Q: The target is Mini-ribonuclease 3: METNLIQLDELFHLENQDLRSYSPLTLAYIGDGIYELIIRTVLVRKGNCPVNQLHKKASSLVKAASQSAIMEVIEEKLTEEEHNIYRRGRNAHSPTMAKHATMADYRRATGFEALMGYLYLKGDYTRMLELVRMGIGEDRL

The starting binder is a nanobody, numbered sequentially along its chain: QLQLVESGGGLVQAGGSMRLSCAASRNGDFPYMGWHRQAPGKQRELVAKILLGYTYYADSVKGRFTISRDNTKNTVYLQMNSLKVEDTAVYYCAAISADDAEWYWGQGTQVTVSS

A model of the two together, with the target as the first chain:
Amino acid sequence: METNLIQLDELFHLENQDLRSYSPLTLAYIGDGIYELIIRTVLVRKGNCPVNQLHKKASSLVKAASQSAIMEVIEEKLTEEEHNIYRRGRNAHSPTMAKHATMADYRRATGFEALMGYLYLKGDYTRMLELVRMGIGEDRL
Amino acid sequence: QLQLVESGGGLVQAGGSMRLSCAASRNGDFPYMGWHRQAPGKQRELVAKILLGYTYYADSVKGRFTISRDNTKNTVYLQMNSLKVEDTAVYYCAAISADDAEWYWGQGTQVTVSS
Repeated sequence: METNLIQLDELFHLENQDLRSYSPLTLAYIGDGIYELIIRTVLVRKGNCPVNQLHKKASSLVKAASQSAIMEVIEEKLTEEEHNIYRRGRNAHSPTMAKHATMADYRRATGFEALMGYLYLKGDYTRMLELVRMGIGEDRL
Repeated sequence: QLQLVESGGGLVQAGGSMRLSCAASRNGDFPYMGWHRQAPGKQRELVAKILLGYTYYADSVKGRFTISRDNTKNTVYLQMNSLKVEDTAVYYCAAISADDAEWYWGQGTQVTVSS
């Protein structure tokens, strides 16, 4: 996809790297940021809401419980390649753990973020957005 | 403390209908509200949820069950139509509060569908 943020390599003179060489925590690091951008964009585009309410909603939606809820829907729909990335993130050791999340939720969230980071760096934005949409839900209430 | 209070379960004949309700004990912002169920000898499974104003239904209930929320958004409902014996389970209400981003679960309500 060449539409918006995709030209970083040219502008910053970045060399290609094998995506498999990134640690799952590095993938989760960037996936956390990209997923938050998606969520904030959806919240802003859905309608008028004071910014403090947007921040509160976005914060809750990018934390472990919500990301685990997304994984409950999409895990069975992953390709083998995507499953491998998710499991690497889910099984990664993290020195930080959310105070308010169970260990299972935290691990699933790290796997989800690693998957989002992988798809983002791969440039598969359509698949990334499809998975987020499936995990959130199909029909407008 | 925030509590989820479920109601509406019980015994129903196959083909019948039943409505479950779940109310949060205080007003709040709940970006997620939903229903899970656990049949005897099975793992708990997601039945339906509302997240960001979008609904999701498990394939096994799509077209038969409807999830909704009241205008205050502190109560979630599950309308269950065309019930089958396979729908027999304990149904749990679940929510995520925007205040702390944590899961909250009800105690569960038994739904039994007899043939």

A: Everything said here about structures and binding is computed, not measured.

Q: The first step is p.Tyr54Leu. Binder Tyr54, in CDR2, lies against target Lys46, Arg133, Ile136, Gly137 and Asp139. Relative to the starting sequence, is the variant a tighter or a looser binder?

A: Far looser, by prediction. The variant cannot be placed reliably on the target, so its contacts are unknown. The starting interface may depend on the broad ring to cover this patch. The start remains the parent sequence, the one on which the next swap is made.

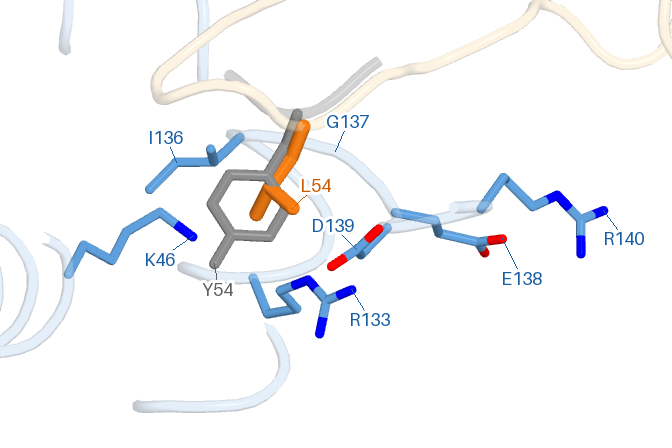
The p.Tyr54Leu site, with the old side chain gray, the new one orange and target residues blue, including Lys46, Arg133, Ile136 and Asp139. Only one of the repeated predictions is pictured each time, with dashes for its possible hydrogen bonds; the discussion ignores those that don't recur across predictions.

Q: Next is p.Ala101Gly, in CDR3, where the alanine rests against target Ser60 and Lys63. If this were the only difference from the parent sequence, would binding remain the same?

A: No, it is predicted to increase, and the swap is kept. Gly101 only grazes target Ser60, Lys63 and Ala65, but neighboring binder Asp100 gains a backbone hydrogen bond to Lys63. Binder Asp29 loses its contact with target Lys57. Glycine's small size and backbone freedom probably let the loop settle into a hydrogen-bonding position.

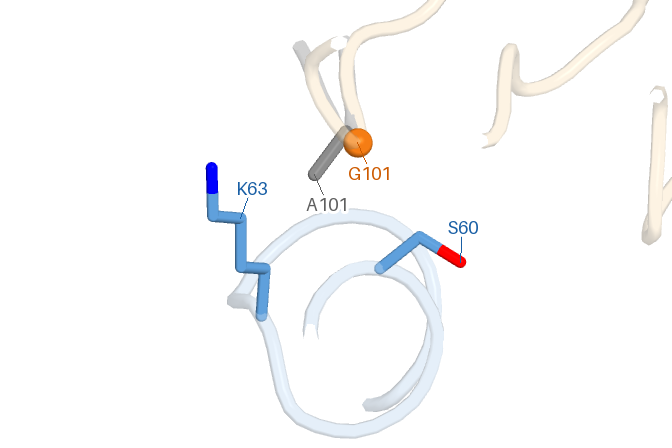
The p.Ala101Gly swap beside target Ser60 and Lys63.

Q: Binder Trp103, also in CDR3, covers target Ala65 and Ala69 and hydrogen-bonds to Asp105. Would p.Trp103Val leave the nanobody binding any differently?

A: Yes, much more weakly in the prediction, so tryptophan stays. No dependable bound arrangement emerges. Small helical alanines leave room for a large flat ring, and valine likely cannot fill that space. Its side chain also has no hydrogen-bond donor to offer the aspartate.

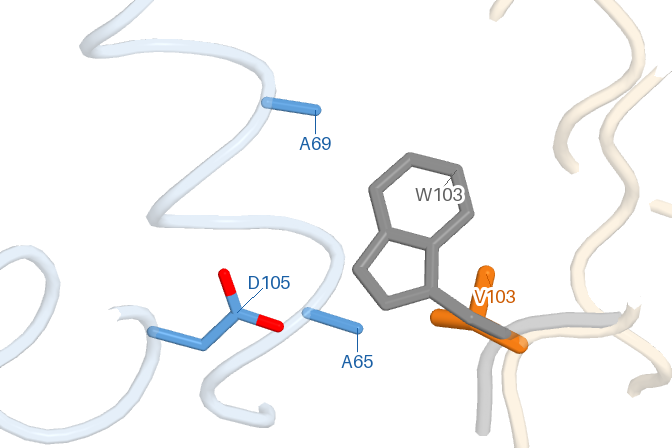
The p.Trp103Val variant laid onto the earlier design's pose, with target Ala65, Ala69 and Asp105.

Q: In CDR2, binder Lys49 hydrogen-bonds to the backbone of target Gly135. Is the p.Lys49Leu variant worse or better at binding than the parent sequence?

A: It is predicted to be far worse and is dropped. Its position on the target is too uncertain to read contacts from. Gly135 lies at a helix end, where exposed backbone carbonyls generally welcome a positive donor, so the loss of lysine's amino group is a plausible cause.

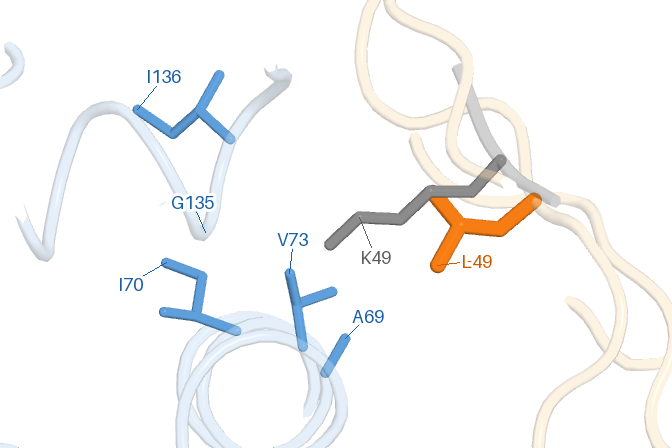
The p.Lys49Leu swap with target Ala69, Ile70, Val73, Gly135 and Ile136.

Q: Binder Pro31, in CDR1, touches target Leu61. If p.Pro31Val were made, would you call the result a stronger or weaker binder?

A: Stronger, as modelled, and it becomes the parent sequence. Val31 keeps the contact with target Leu61 and adds Ser60. The branched side chain may fit this helical surface better, though releasing proline's restraint on the loop could also contribute.

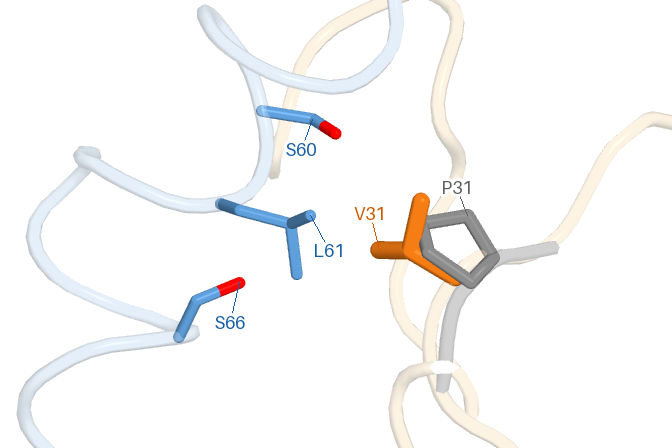
The p.Pro31Val swap near target Ser60, Leu61 and Ser66.

Q: Binder Leu51, in CDR2, leans on target Ile136. Relative to the parent sequence, is p.Leu51Met tighter or looser?

A: Tighter, according to the prediction, and it is carried forward. Met51 reaches target Ser66 and Ile70 as well as Ile136, while binder Tyr56 picks up a contact with target Glu138. Methionine is longer and more flexible than leucine, which probably helps it span this largely nonpolar space between helices.

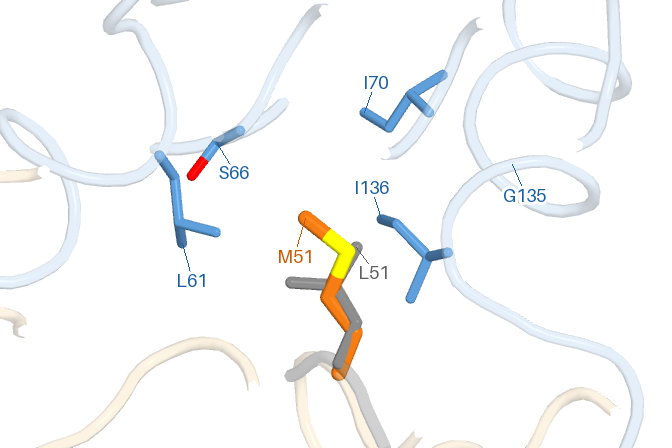
The p.Leu51Met swap among target Leu61, Ser66, Ile70 and Ile136.

Q: That Tyr56, in CDR2, now sits against target Val73 and Glu138. If p.Tyr56Phe were the only difference, would binding remain the same?

A: Yes, predicted binding stays about the same, and the parent sequence is unchanged. Phe56 meets the same target residues. This suggests that the ring supplies the contact and the hydroxyl adds little.

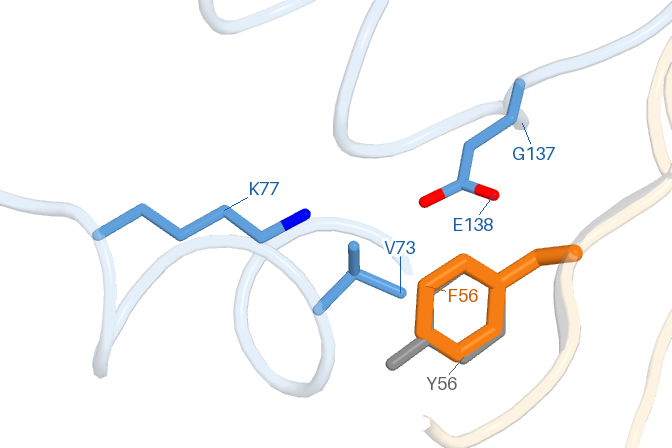
The p.Tyr56Phe swap with target Val73, Lys77 and Glu138.

Q: Binder Asp100, in CDR3, has that backbone hydrogen bond to target Lys63. Would p.Asp100Gln make the nanobody bind any differently?

A: No, essentially no differently in the model, so aspartate is retained. Gln100 preserves the bond, although binder Ile96 loses touch with target Ser66. A bond made through the backbone can survive a change of side chain, and the negative charge seems dispensable despite the nearby lysine.

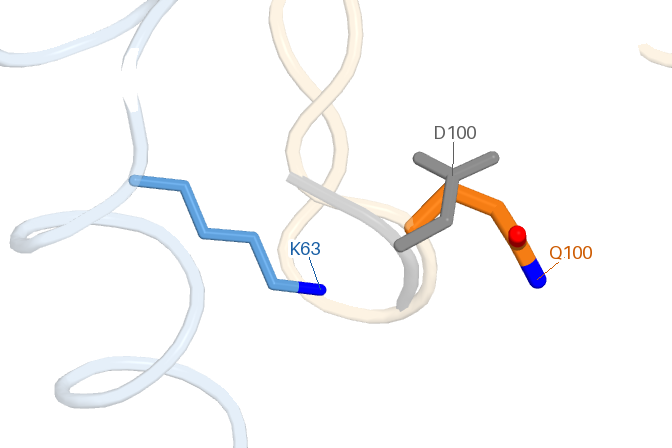
The p.Asp100Gln swap beside target Lys63.

Q: The next step applies p.Lys49Leu to the current parent sequence, where binder Lys49 hydrogen-bonds to the backbones of target Ala69 and Gly135. Is this variant better or worse at binding?

A: Far worse by prediction, and lysine stays. This time the contacts can be read: Leu49 merely brushes target Val73 and Ile136. Hydrogen bonds from the backbone of binder Leu46 to target Glu72 and from binder Thr55 to the backbone of target Asp139 disappear, and binder Met51 leaves target Ile70. Binder Ala98 does gain a contact with target Lys56. Lysine appears to be a polar anchor that also holds its neighbors in place.

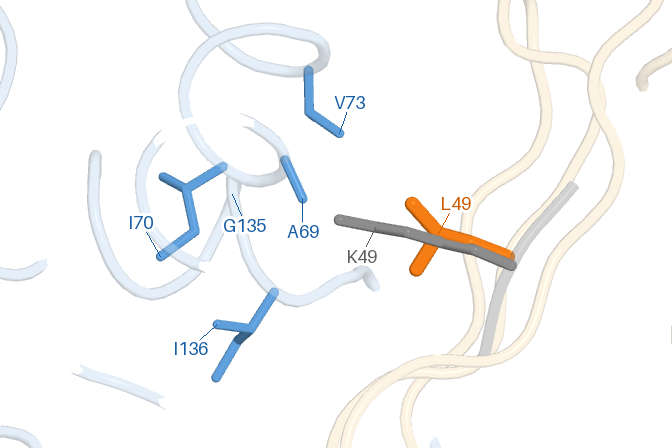
The p.Lys49Leu swap near target Ala69, Val73, Gly135 and Ile136.

Q: Binder Tyr54 now lies across target Arg133, Ile136, Gly137, Asp139 and Arg140. If p.Tyr54Leu were made in this background, would you call the result stronger or weaker?

A: Neither; computed binding is comparable, and the swap is not kept. Leu54 holds on to target Arg133, Ile136 and Gly137 only. Binder Lys49 gains contact with target Ile136, and binder Tyr56 loses target Glu138. The same swap is very costly in the starting sequence, so the swaps kept since then may together make the interface less reliant on this ring.

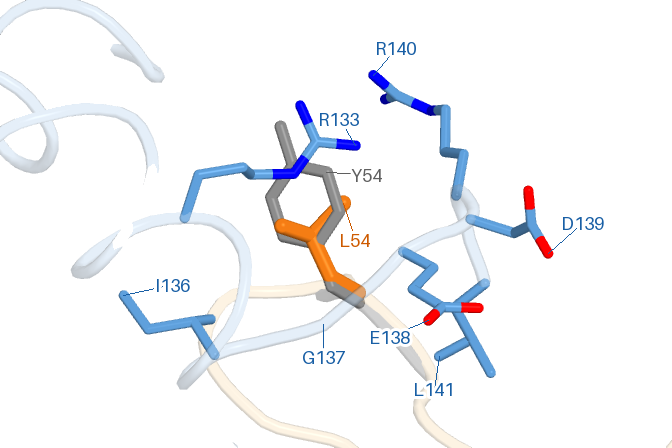
The p.Tyr54Leu swap with target Arg133, Ile136, Gly137, Asp139 and Arg140.

Q: Binder Ala98, in CDR3, makes only glancing contact with target Lys56 and Ser60. Is p.Ala98Asp a tighter or a looser binder than the parent sequence?

A: Neither; predicted affinity roughly matches, so alanine remains. Asp98 forms a salt bridge with target Lys57. Charged groups must shed some water to pair up, and that cost may cancel the attraction here.

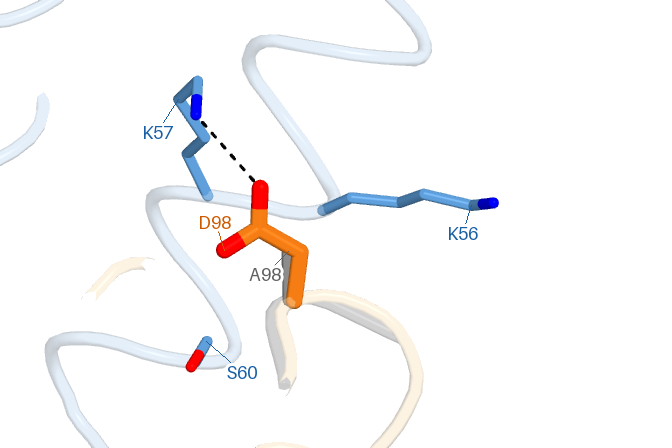
The p.Ala98Asp swap near target Lys56, Lys57 and Ser60.

Q: Binder Met51 nestles against target Ser66, Ile70 and Ile136. With p.Met51Phe as the only difference, would binding remain the same?

A: Yes, it is expected to stay about level, and methionine is retained. Phe51 keeps those contacts and adds target Leu61 and Ala69. Target Glu72 trades its hydrogen bond with binder Leu46 for one with binder His36, and binder Tyr56 parts from target Glu138. The site seems to accept a ring, with the extra contact perhaps offset by these adjustments.

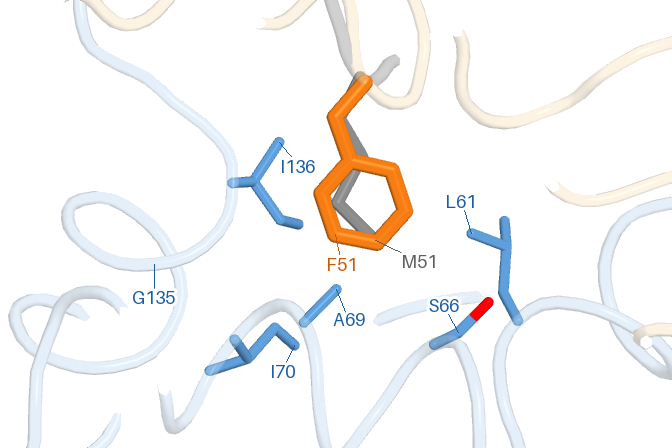
The p.Met51Phe swap among target Leu61, Ser66, Ala69, Ile70 and Ile136.

Q: Next door in CDR2, binder Leu52 touches target Leu61 and Ile136. Would p.Leu52Lys leave the nanobody binding any differently?

A: Yes, it is predicted to bind far more weakly, and leucine stays. The variant has no trustworthy placement on the target. The likely problem is that lysine brings a charge against hydrophobic side chains, which cannot replace the water it would lose.

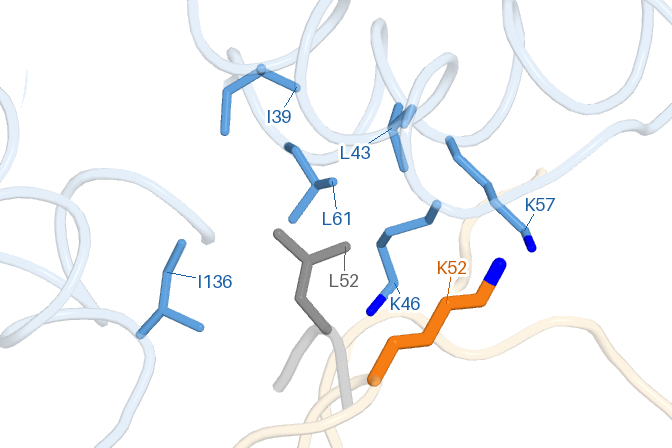
The p.Leu52Lys variant laid onto the earlier design's pose, with target Leu43, Lys46, Lys57, Leu61 and Ile136.

Q: Back in CDR3, binder Gly101 skims target Ser60, Lys63 and Ala65. Is the p.Gly101Ile variant worse or better at binding than the parent sequence?

A: Much worse, as modelled, so glycine remains. Ile101 presses against target Lys63, and binder Asp100 loses its backbone bond to that residue. Binder Tyr56 also loses target Glu138, while binder Leu52 and Ala98 gain contacts with target Leu43 and Lys56, respectively. The Asp100 bond is absent with both alanine and isoleucine, suggesting that a side chain at position 101 obstructs the favored loop shape.

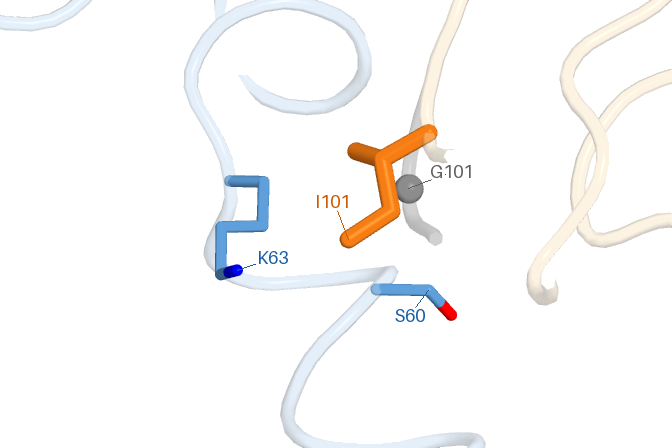
The p.Gly101Ile swap beside target Ser60 and Lys63.

Q: Binder Tyr54 still spans target Arg133, Ile136, Gly137, Asp139 and Arg140. If p.Tyr54Phe were made, would the binder be stronger or weaker?

A: Neither; the prediction is comparable to before, and tyrosine is kept. Phe54 touches all the same target residues. The hydroxyl appears unnecessary, which agrees with leucine also being tolerated in this background.

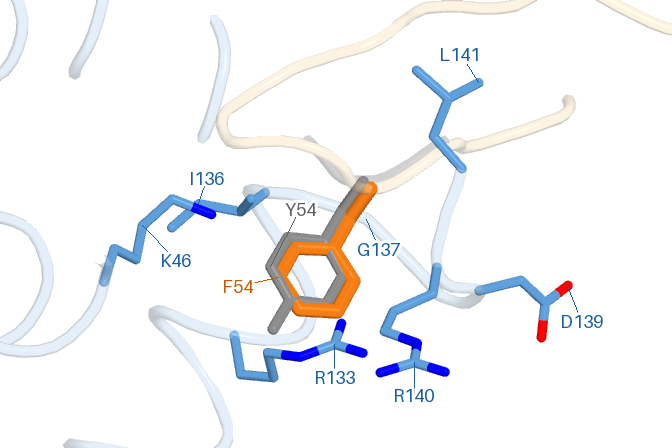
The p.Tyr54Phe swap with target Arg133, Ile136, Gly137, Asp139 and Arg140.

Q: Binder Gly53, in CDR2, shares a backbone-to-backbone hydrogen bond with target Leu141. Relative to the parent sequence, is p.Gly53Leu tighter or looser?

A: Looser, by prediction, and it is set aside. Leu53 maintains the bond, and binder Tyr56 loses target Glu138. That loss also occurs in neutral steps, so the contacts do not explain the result. The loop may prefer a backbone shape that glycine adopts more easily.

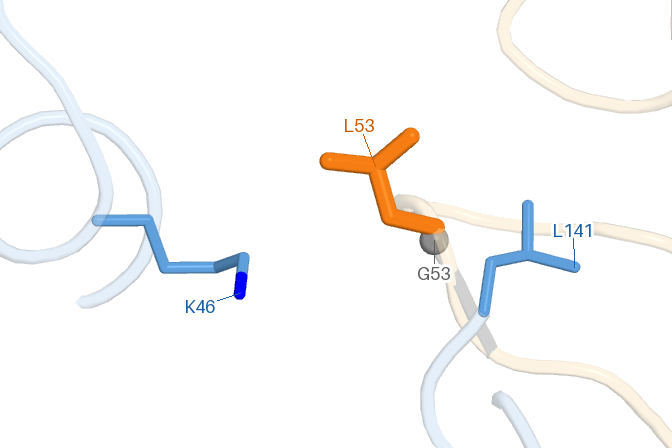
The p.Gly53Leu swap near target Lys46 and Leu141.

Q: Which variant ranks best overall?

A: The one carrying p.Pro31Val + p.Leu51Met + p.Ala101Gly. It is predicted to bind far better than the start, with a confidently modelled interface: QLQLVESGGGLVQAGGSMRLSCAASRNGDFVYMGWHRQAPGKQRELVAKIMLGYTYYADSVKGRFTISRDNTKNTVYLQMNSLKVEDTAVYYCAAISADDGEWYWGQGTQVTVSS

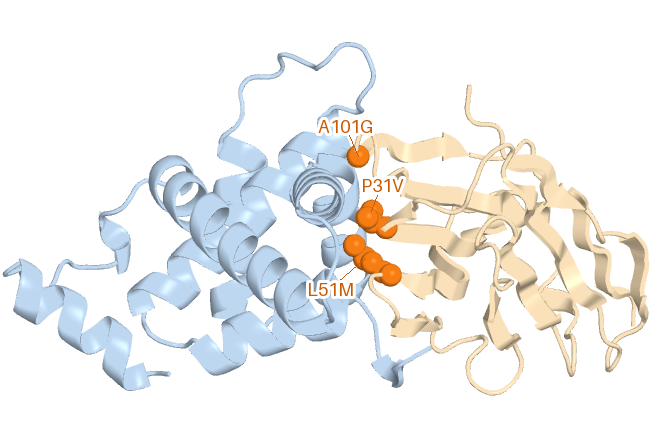
The whole final complex, with the target pale blue, the binder pale orange and the side chains that differ from the start as orange spheres.

Q: What does this target want from a binder?

A: The predictions favor a CDR2 that follows the target's C-terminal stretch, with binder Gly53 and Thr55 pairing backbone to backbone with it and Lys49 donating hydrogen bonds to target Ala69 and Gly135. They favor nonpolar side chains around target Leu61, Ile70 and Ile136: valine at binder position 31, methionine or phenylalanine at 51, and leucine at 52. In CDR3, they favor glycine at 101 and the large, hydrogen-bonding ring of Trp103 over the target's helical alanines.

Tyrosine and phenylalanine serve about equally at binder positions 54 and 56, while leucine at 54 is tolerated only in the improved background. Adding a negative charge at 98 or removing one at 100 makes little predicted difference. The predictions argue against replacing the Lys49 donor with a hydrophobic group, putting a charge at 52, adding bulk at 53 or 101, and shrinking Trp103.